# Interface mutations in a minibinder directed at a protein tyrosine phosphatase

The starting design was a 90-residue minibinder modelled with its third and fourth helices against surface loops of a protein tyrosine phosphatase. All structures and effects described here came from computational prediction rather than measurement, and real binding may differ.

Target sequence: MKKTKILMVCLGNICRSPLAEGVMRSKLPSDNFEVDSAGTANYHVGDAPDTRSIASGKKHGVDISMLRGRQFSAKDFALFDYIFVMDKSNYQNVIRLAKNEKERAKVHFLADALGGMTQHEIPDPYYGTEADFENVYQLIDKACTKVAHKLSPNP

Starting design: GKKVNFEGFYEKVKGEKDLRKVLETLRDDFVKDASQEAKHLVDGVLKKLENGDPNLKQRIDEFIEQLKNNGDKDARELVPNLEYIRDQVQ

Computed backbone of the complex, before any changes:
Amino acid sequence: MKKTKILMVCLGNICRSPLAEGVMRSKLPSDNFEVDSAGTANYHVGDAPDTRSIASGKKHGVDISMLRGRQFSAKDFALFDYIFVMDKSNYQNVIRLAKNEKERAKVHFLADALGGMTQHEIPDPYYGTEADFENVYQLIDKACTKVAHKLSPNP
Amino acid sequence: GKKVNFEGFYEKVKGEKDLRKVLETLRDDFVKDASQEAKHLVDGVLKKLENGDPNLKQRIDEFIEQLKNNGDKDARELVPNLEYIRDQVQ
């Protein structure tokens, strides 16, 4: 049976997208889904997730400590069915690499799953506090729950 | 984000031989009010320096190359600063 492949994308692949990867994976049956993450920039390639993001995940039973940053590339359009971005900058940098409407149609704002026309972004907590990391976790968790229900309605 | 001023940066760091101090000056005095991407870029260079990356010059060249086609305005405006820093790497 063909697995549905989901990619979570942020800027550096050390705070938001590795956490979103772990959270989304925890909500979907592994027999039917694969989840990965990437960053639009190369500044943190090879790095472990931010220790504050690791701690936030661990607090909620999600282990991302083994993940390493990688850069999003045009090859990812062929490899993934859904590409979820965190903010407008992520969107623009991913869409710039798309060659056609089929590829562009794979790209979605993760926060759109939350509803509301003004909430399209999951903010970058990198220069914030522990409270900002917890807020980001809560936004990701809620959005991934809604996406998982839509993609796997019988879990 | 606040525009980065290369000439002010250069005047402040010229003659400084400690590359870590040069990068910390960029981080603390020139990009603190800049975009999140510009800050990530400077921290990316600083982290690789701190980790003793044997190919630091090459890493900086890769960051500069990405900025030609990607990166927000504040990050792209750091290219002269990155070129200066790259040229200080042994």
């Amino acid at each position: 049976m063909k697995k549905t492949k989901i990619l979570m994308v942020c800027l550096g692949n050390i705070c938001r997208s590795p956490l979103a990867e772990g959270v989304m994976r925890s909500k979907l049956p592994s027999d039917n889904f694969e989840v990965d993450s990437a960053g639009t920039a190369n500044y943190h390639v090879g790095d472990a997730p931010d220790t504050r993001s690791i701690a936030s995940g661990k607090k909620h039973g999600v282990d991302i400590s083994m993940l390493r940053g990688r850069q999003f590339s045009a090859k990812d359009f062929a490899l993934f069915d859904y590409i979820f971005v965190m903010d407008k900058s992520n969107y623009q940098n991913v869409i710039r690499l798309a060659k056609n409407e089929k590829e562009r149609a794979k790209v979605h704002f993760l926060a759109d799953a939350l509803g509301g026309m003004t909430q399209h972004e999951i903010p970058d907590p990198y220069y914030g506090t522990e409270a900002d990391f917890e807020n980001v976790y809560q936004l990701i968790d809620k959005a991934c729950t809604k996406v998982a229900h839509k993609l796997s309605p019988n879990p | 984000g606040k525009k980065v001023n290369f000439e002010g940066f250069y005047e402040k760091v010229k003659g400084e031989k400690d590359l870590r101090k040069v990068l910390e000056t960029l981080r603390d005095d020139f990009v603190k009010d800049a975009s999140q991407e510009a800050k990530h870029l400077v921290d990316g260079v600083l982290k690789k320096l701190e980790n003793g990356d044997p190919n630091l010059k090459q890493r900086i060249d890769e960051f500069i190359e990405q900025l030609k086609n990607n990166g927000d305005k504040d990050a792209r405006e750091l290219v002269p600063n990155l070129e200066y820093i790259r040229d200080q790497v042994q």

On binder helix 3, Glu37 and Leu41 met the target's Tyr43, while Lys39, His40 and Asp43 lay along the target loop bearing Asp124, Tyr126 and Tyr127. On helix 4, Glu62, Phe63 and Gln66 gathered around the target's Asn42. In the following binder loop, Asn70 hydrogen-bonded to the target's Arg96. This design served as the first lead.

## 1. E37R

The binder's Glu37 rested against target residues Leu11 and Tyr43 and hydrogen-bonded to the latter. Mutation to arginine was predicted to weaken affinity greatly. The mutant could not be placed reliably on the target, perhaps because a longer, positive side chain could not stand in for the carboxylate.

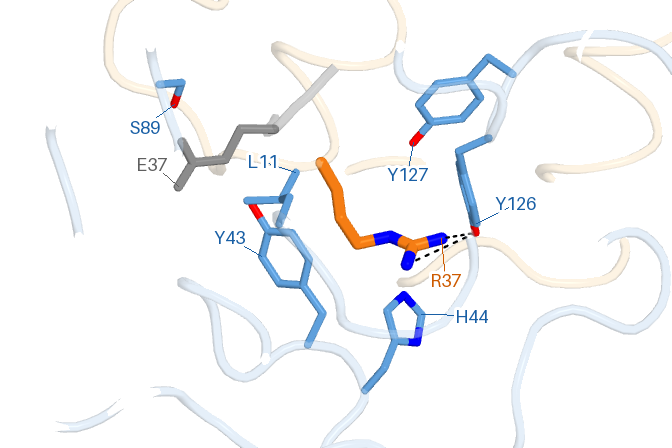
E37R, with the old side chain in gray, the new in orange and target residues, including Leu11 and Tyr43, in blue. Throughout, dashed lines are the polar contacts of just the one model drawn; some don't hold up in repeat predictions, and the text doesn't count them.

## 2. F63L

The binder's Phe63 lay against the target's Asn42 and Tyr43. Predicted binding by the leucine mutant trailed that of the current lead. Leucine reached both residues, but probably offered them less surface than a flat ring. Elsewhere, the binder gained a hydrogen bond from Lys48 to the target's Tyr43 backbone and lost that of Asn70.

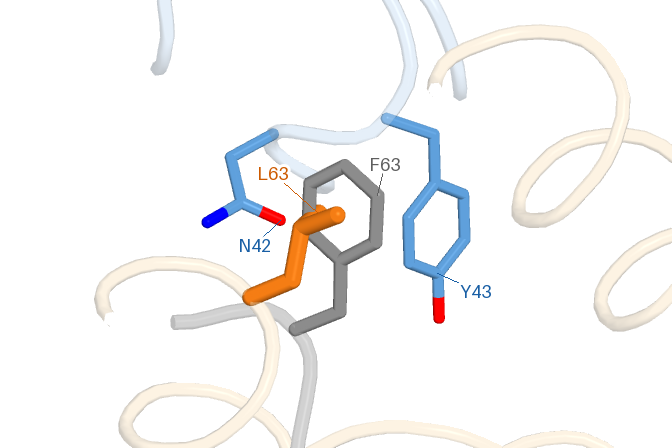
F63L beside target residues Asn42 and Tyr43.

## 3. F63E

Glutamate next replaced the same ring beside the target's Asn42 and Tyr43. The mutation was computed to be unfavorable for binding. Glutamate only grazed the pair, suggesting that a flexible, charged group substituted poorly for aromatic packing.

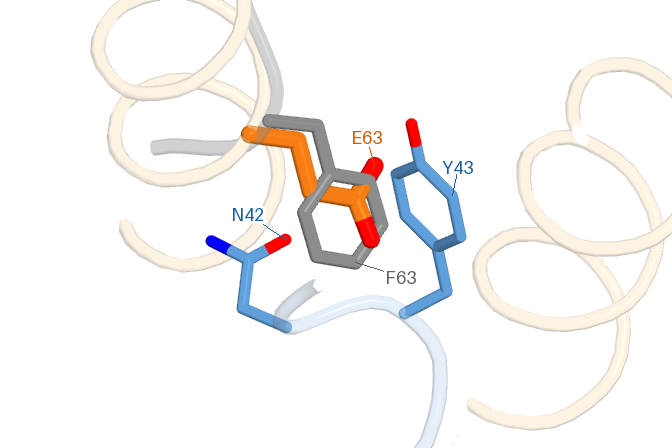
F63E with the target's Asn42 and Tyr43.

## 4. K48M

The binder's Lys48 made only glancing contact with the target's Tyr43, Val45 and Asp47. The predicted consequence of K48M was essentially preserved binding, and the starting design remained the lead. Methionine found no lasting partner, although binder Lys47 gained a hydrogen bond to target His44. Position 48 appeared to contribute little.

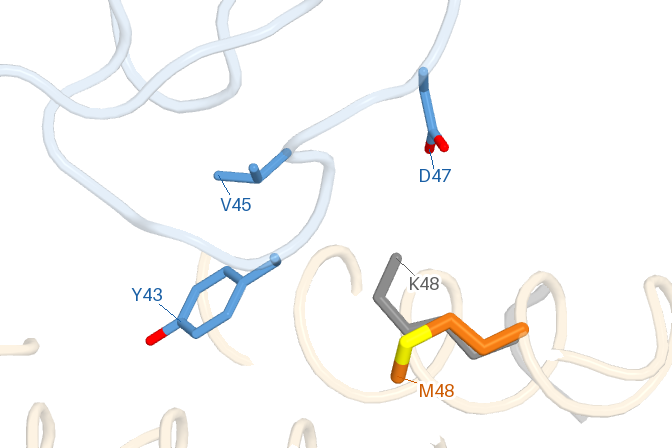
K48M and target residues Tyr43, Val45 and Asp47.

## 5. E37L

Leucine replaced binder Glu37, removing the carboxylate beside the target's Leu11 and Tyr43. Against the current lead, modelled binding was far weaker. No dependable binding arrangement emerged, and hydrophobic bulk apparently could not replace the glutamate's polar interaction.

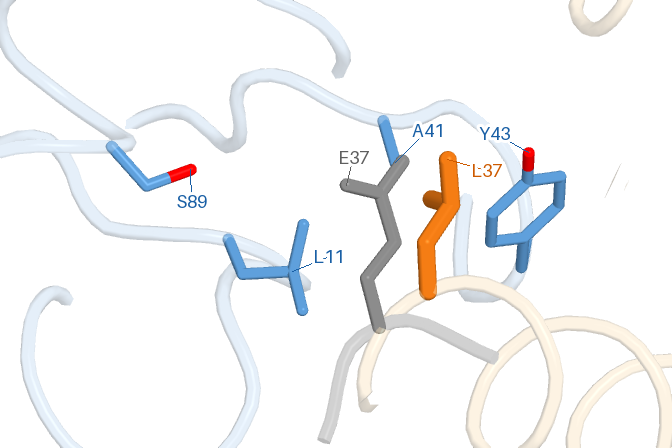
E37L among target residues Leu11, Ala41, Tyr43 and Ser89.

## 6. L41A

The binder's Leu41, which pressed against target Tyr43, was shortened to alanine. Carrying L41A, the binder improved in predicted binding and became the current lead. Alanine still touched the tyrosine, and binder residues Gln66 and Leu67 now joined it, although Gln66 lost its hydrogen bond to the target's Asn42 backbone. The smaller side chain may have let helix 4 close around the ring.

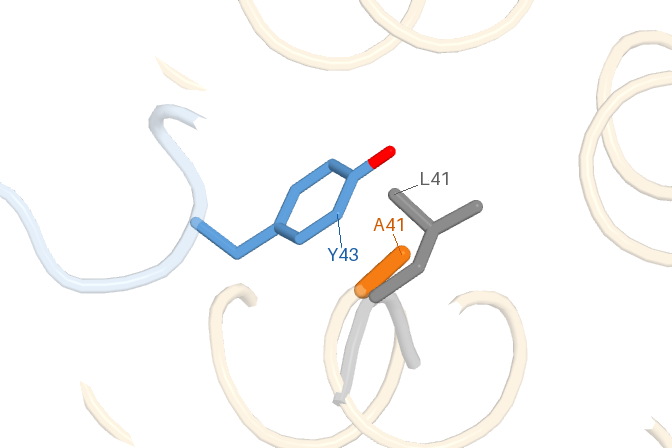
L41A next to the target's Tyr43.

## 7. E37Y

In the new lead, binder Glu37 still contacted and hydrogen-bonded to target Tyr43. Tyrosine at this position sharply reduced predicted affinity. It packed against the target's Leu11, Ala41 and Tyr43 and hydrogen-bonded to Thr40 and Asn93. However, target Tyr43 lost both its bond to position 37 and its contact with binder Leu67, which may have mattered more than the additions.

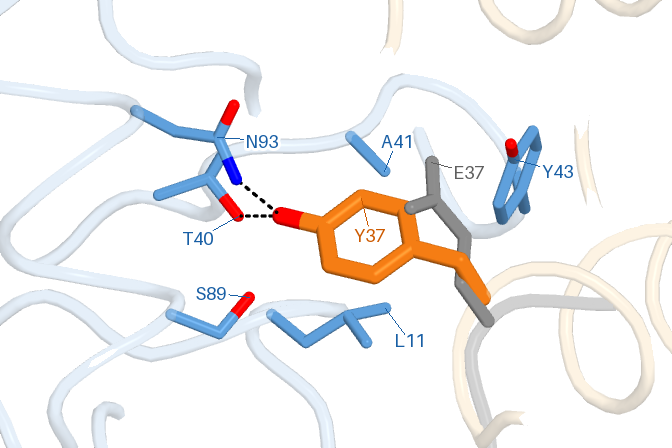
E37Y with target residues including Thr40, Tyr43 and Asn93.

## 8. Q66A

The binder's Gln66 spanned the target's Ala41, Asn42 and Tyr43 and hydrogen-bonded to its Gln71. Computed binding by the alanine mutant fell behind that of the current lead. Alanine scarcely reached Asn42 and Tyr43 and made no hydrogen bond, so glutamine's length, its amide or both probably mattered.

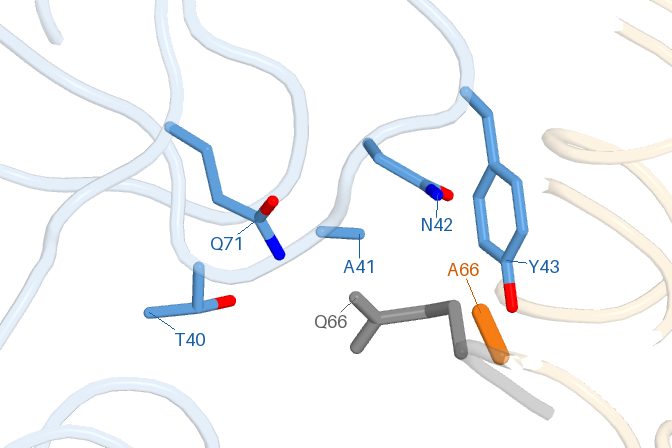
Q66A with the target's Thr40 to Tyr43 and Gln71.

## 9. L67F

The binder's Leu67 sat against target Tyr43. Its mutation to phenylalanine was predicted to be unfavorable. The ring touched the same residue, so the contacts did not explain the decline.

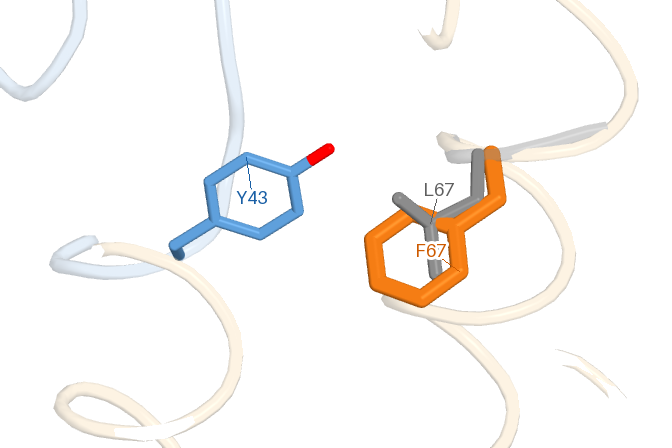
L67F beside target Tyr43.

## 10. G71L

Gly71, in the binder loop after helix 4, had no persistent contact with the target. The expected consequence of G71L was strengthened binding, and it joined L41A in the lead. Leucine lay against Gln92 and Arg96 on a target helix, probably using the nonpolar stems of these polar side chains. The binder's Asn69 backbone also bonded to target Arg96, and binder Gln36 met target Tyr127.

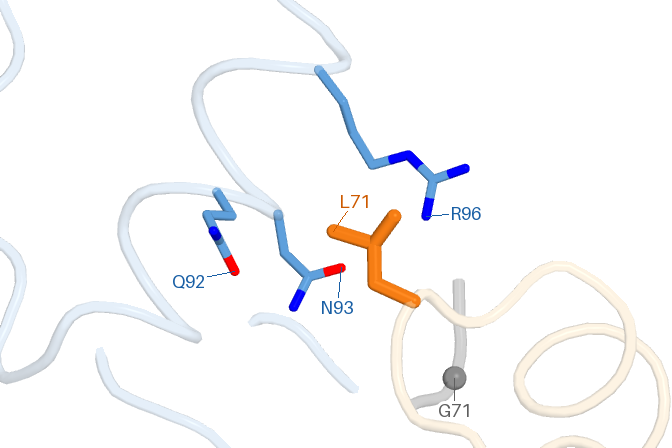
G71L near target residues Gln92, Asn93 and Arg96, with the old binder superimposed on the new pose.

## 11. F63A

Alanine removed the binder's Phe63 ring from beside target residues Asn42 and Tyr43. Relative to the current lead, predicted binding was weaker. Alanine retained only the Tyr43 contact, again suggesting a need for a broad ring, even though binder Gln66 regained its bond to the target's Asn42 backbone.

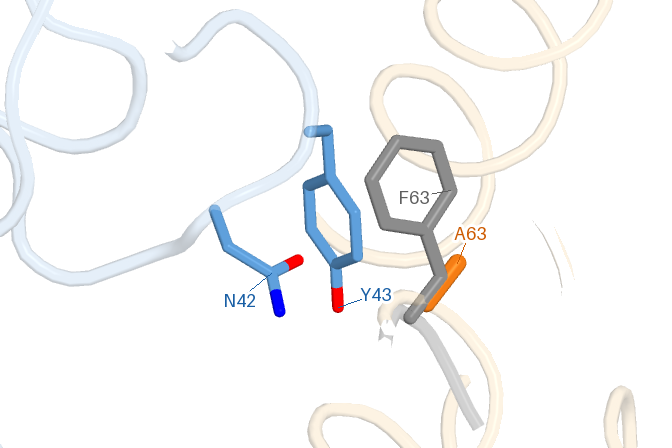
F63A and the target's Asn42 and Tyr43.

## 12. N51R

Asn51, on binder helix 3, had no regular partner on the target. With arginine there, the binder was modelled as binding better than the current lead, and the mutation was retained. Arginine formed a salt bridge with target Asp47, plausibly because it supplied both reach and positive charge. Binder Lys48 meanwhile lost a hydrogen bond to the target's Val45 backbone.

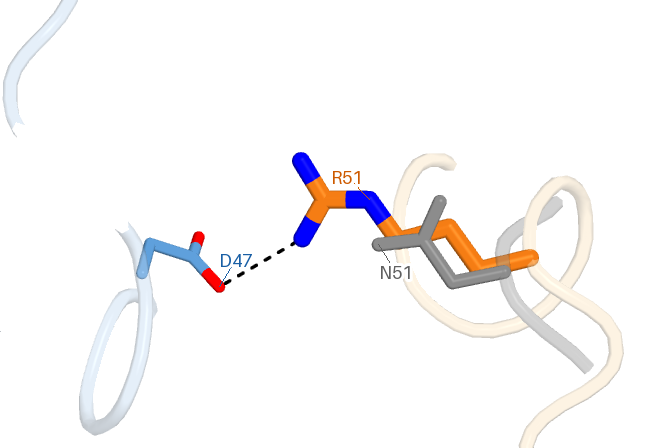
N51R with target residue Asp47.

## 13. H40R

The binder's His40 nestled against the target's Leu11, Tyr43 and Tyr126, hydrogen-bonding to His44, Asp124 and, through its own backbone, Tyr127. Arginine lowered the predicted affinity. It kept these neighbors and formed a salt bridge with Asp124, but the backbone bond disappeared, as did binder Lys47's bond to target His44 and binder Leu67's contact with target Tyr43. The compact imidazole probably fitted with less disturbance.

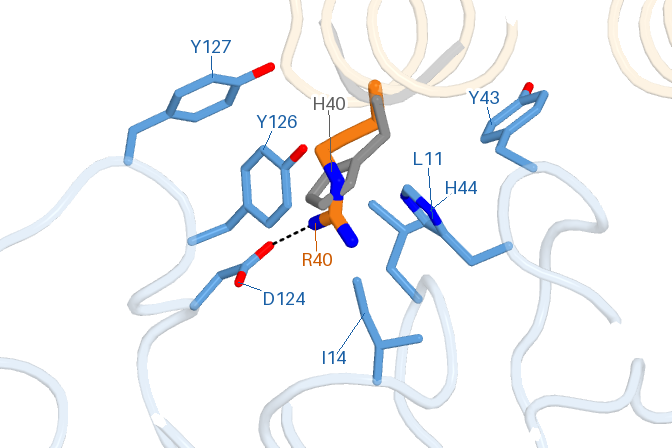
H40R among target residues including His44, Asp124, Tyr126 and Tyr127.

## 14. K47Y

The binder's Lys47 touched and hydrogen-bonded to target His44 and formed a salt bridge with target Asp47. Predicted binding by the tyrosine mutant fell short of the current lead's. Tyrosine contacted both residues without either polar interaction, and binder Arg51 also lost its salt bridge. A flexible, positive side chain seemed better suited to this patch.

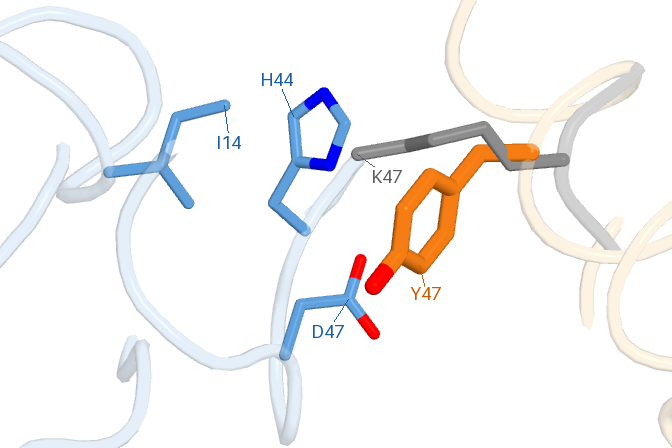
K47Y with the target's Ile14, His44 and Asp47.

## 15. F63Y

This mutation added a hydroxyl to binder Phe63, the ring against the target's Asn42 and Tyr43. It was computed to be roughly neutral for binding and was not carried forward. Tyrosine kept both contacts and added a hydrogen bond to the Tyr43 backbone, suggesting that the shared aromatic ring was the important feature.

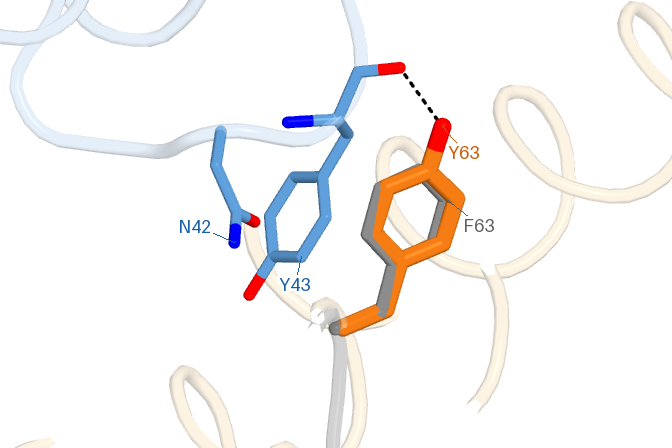
F63Y alongside target residues Asn42 and Tyr43.

## The resulting design and the target's preferences

The best design combined L41A, N51R and G71L. Its interface was modelled with confidence, and its predicted binding was far better than that of the start.

Final design: GKKVNFEGFYEKVKGEKDLRKVLETLRDDFVKDASQEAKHAVDGVLKKLERGDPNLKQRIDEFIEQLKNNLDKDARELVPNLEYIRDQVQ

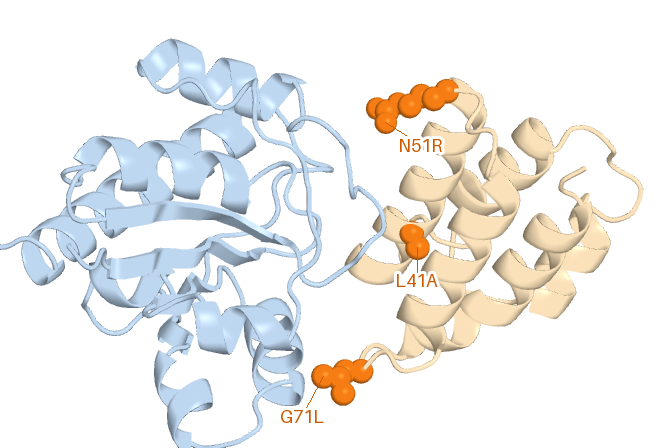
The final complex, with the target in pale blue, the binder in pale orange and side chains that differ from the start as orange spheres.

The predictions favored a binder that enclosed the target's Tyr43, using a hydrogen-bonding glutamate at 37, a small residue at 41, an aromatic ring at 63, glutamine at 66 and leucine at 67. Histidine at 40 linked this center to the target's Asp124 loop, where binder Lys39 and Asp43 also made contact but were not varied. At the edges, the preferred binder residues were positive side chains at 47 and 51, facing target Asp47, and leucine at 71, against target Gln92 and Arg96.

The predictions argued most strongly against replacing the binder's Glu37, whether with a positive, aliphatic or aromatic residue. They also disfavored removing the ring at 63, truncating 66, and placing arginine at 40, tyrosine at 47 or phenylalanine at 67. Added bulk was favored at the previously unengaged positions 51 and 71, whereas near the target's Tyr43, fit appeared to matter more than extra contacts.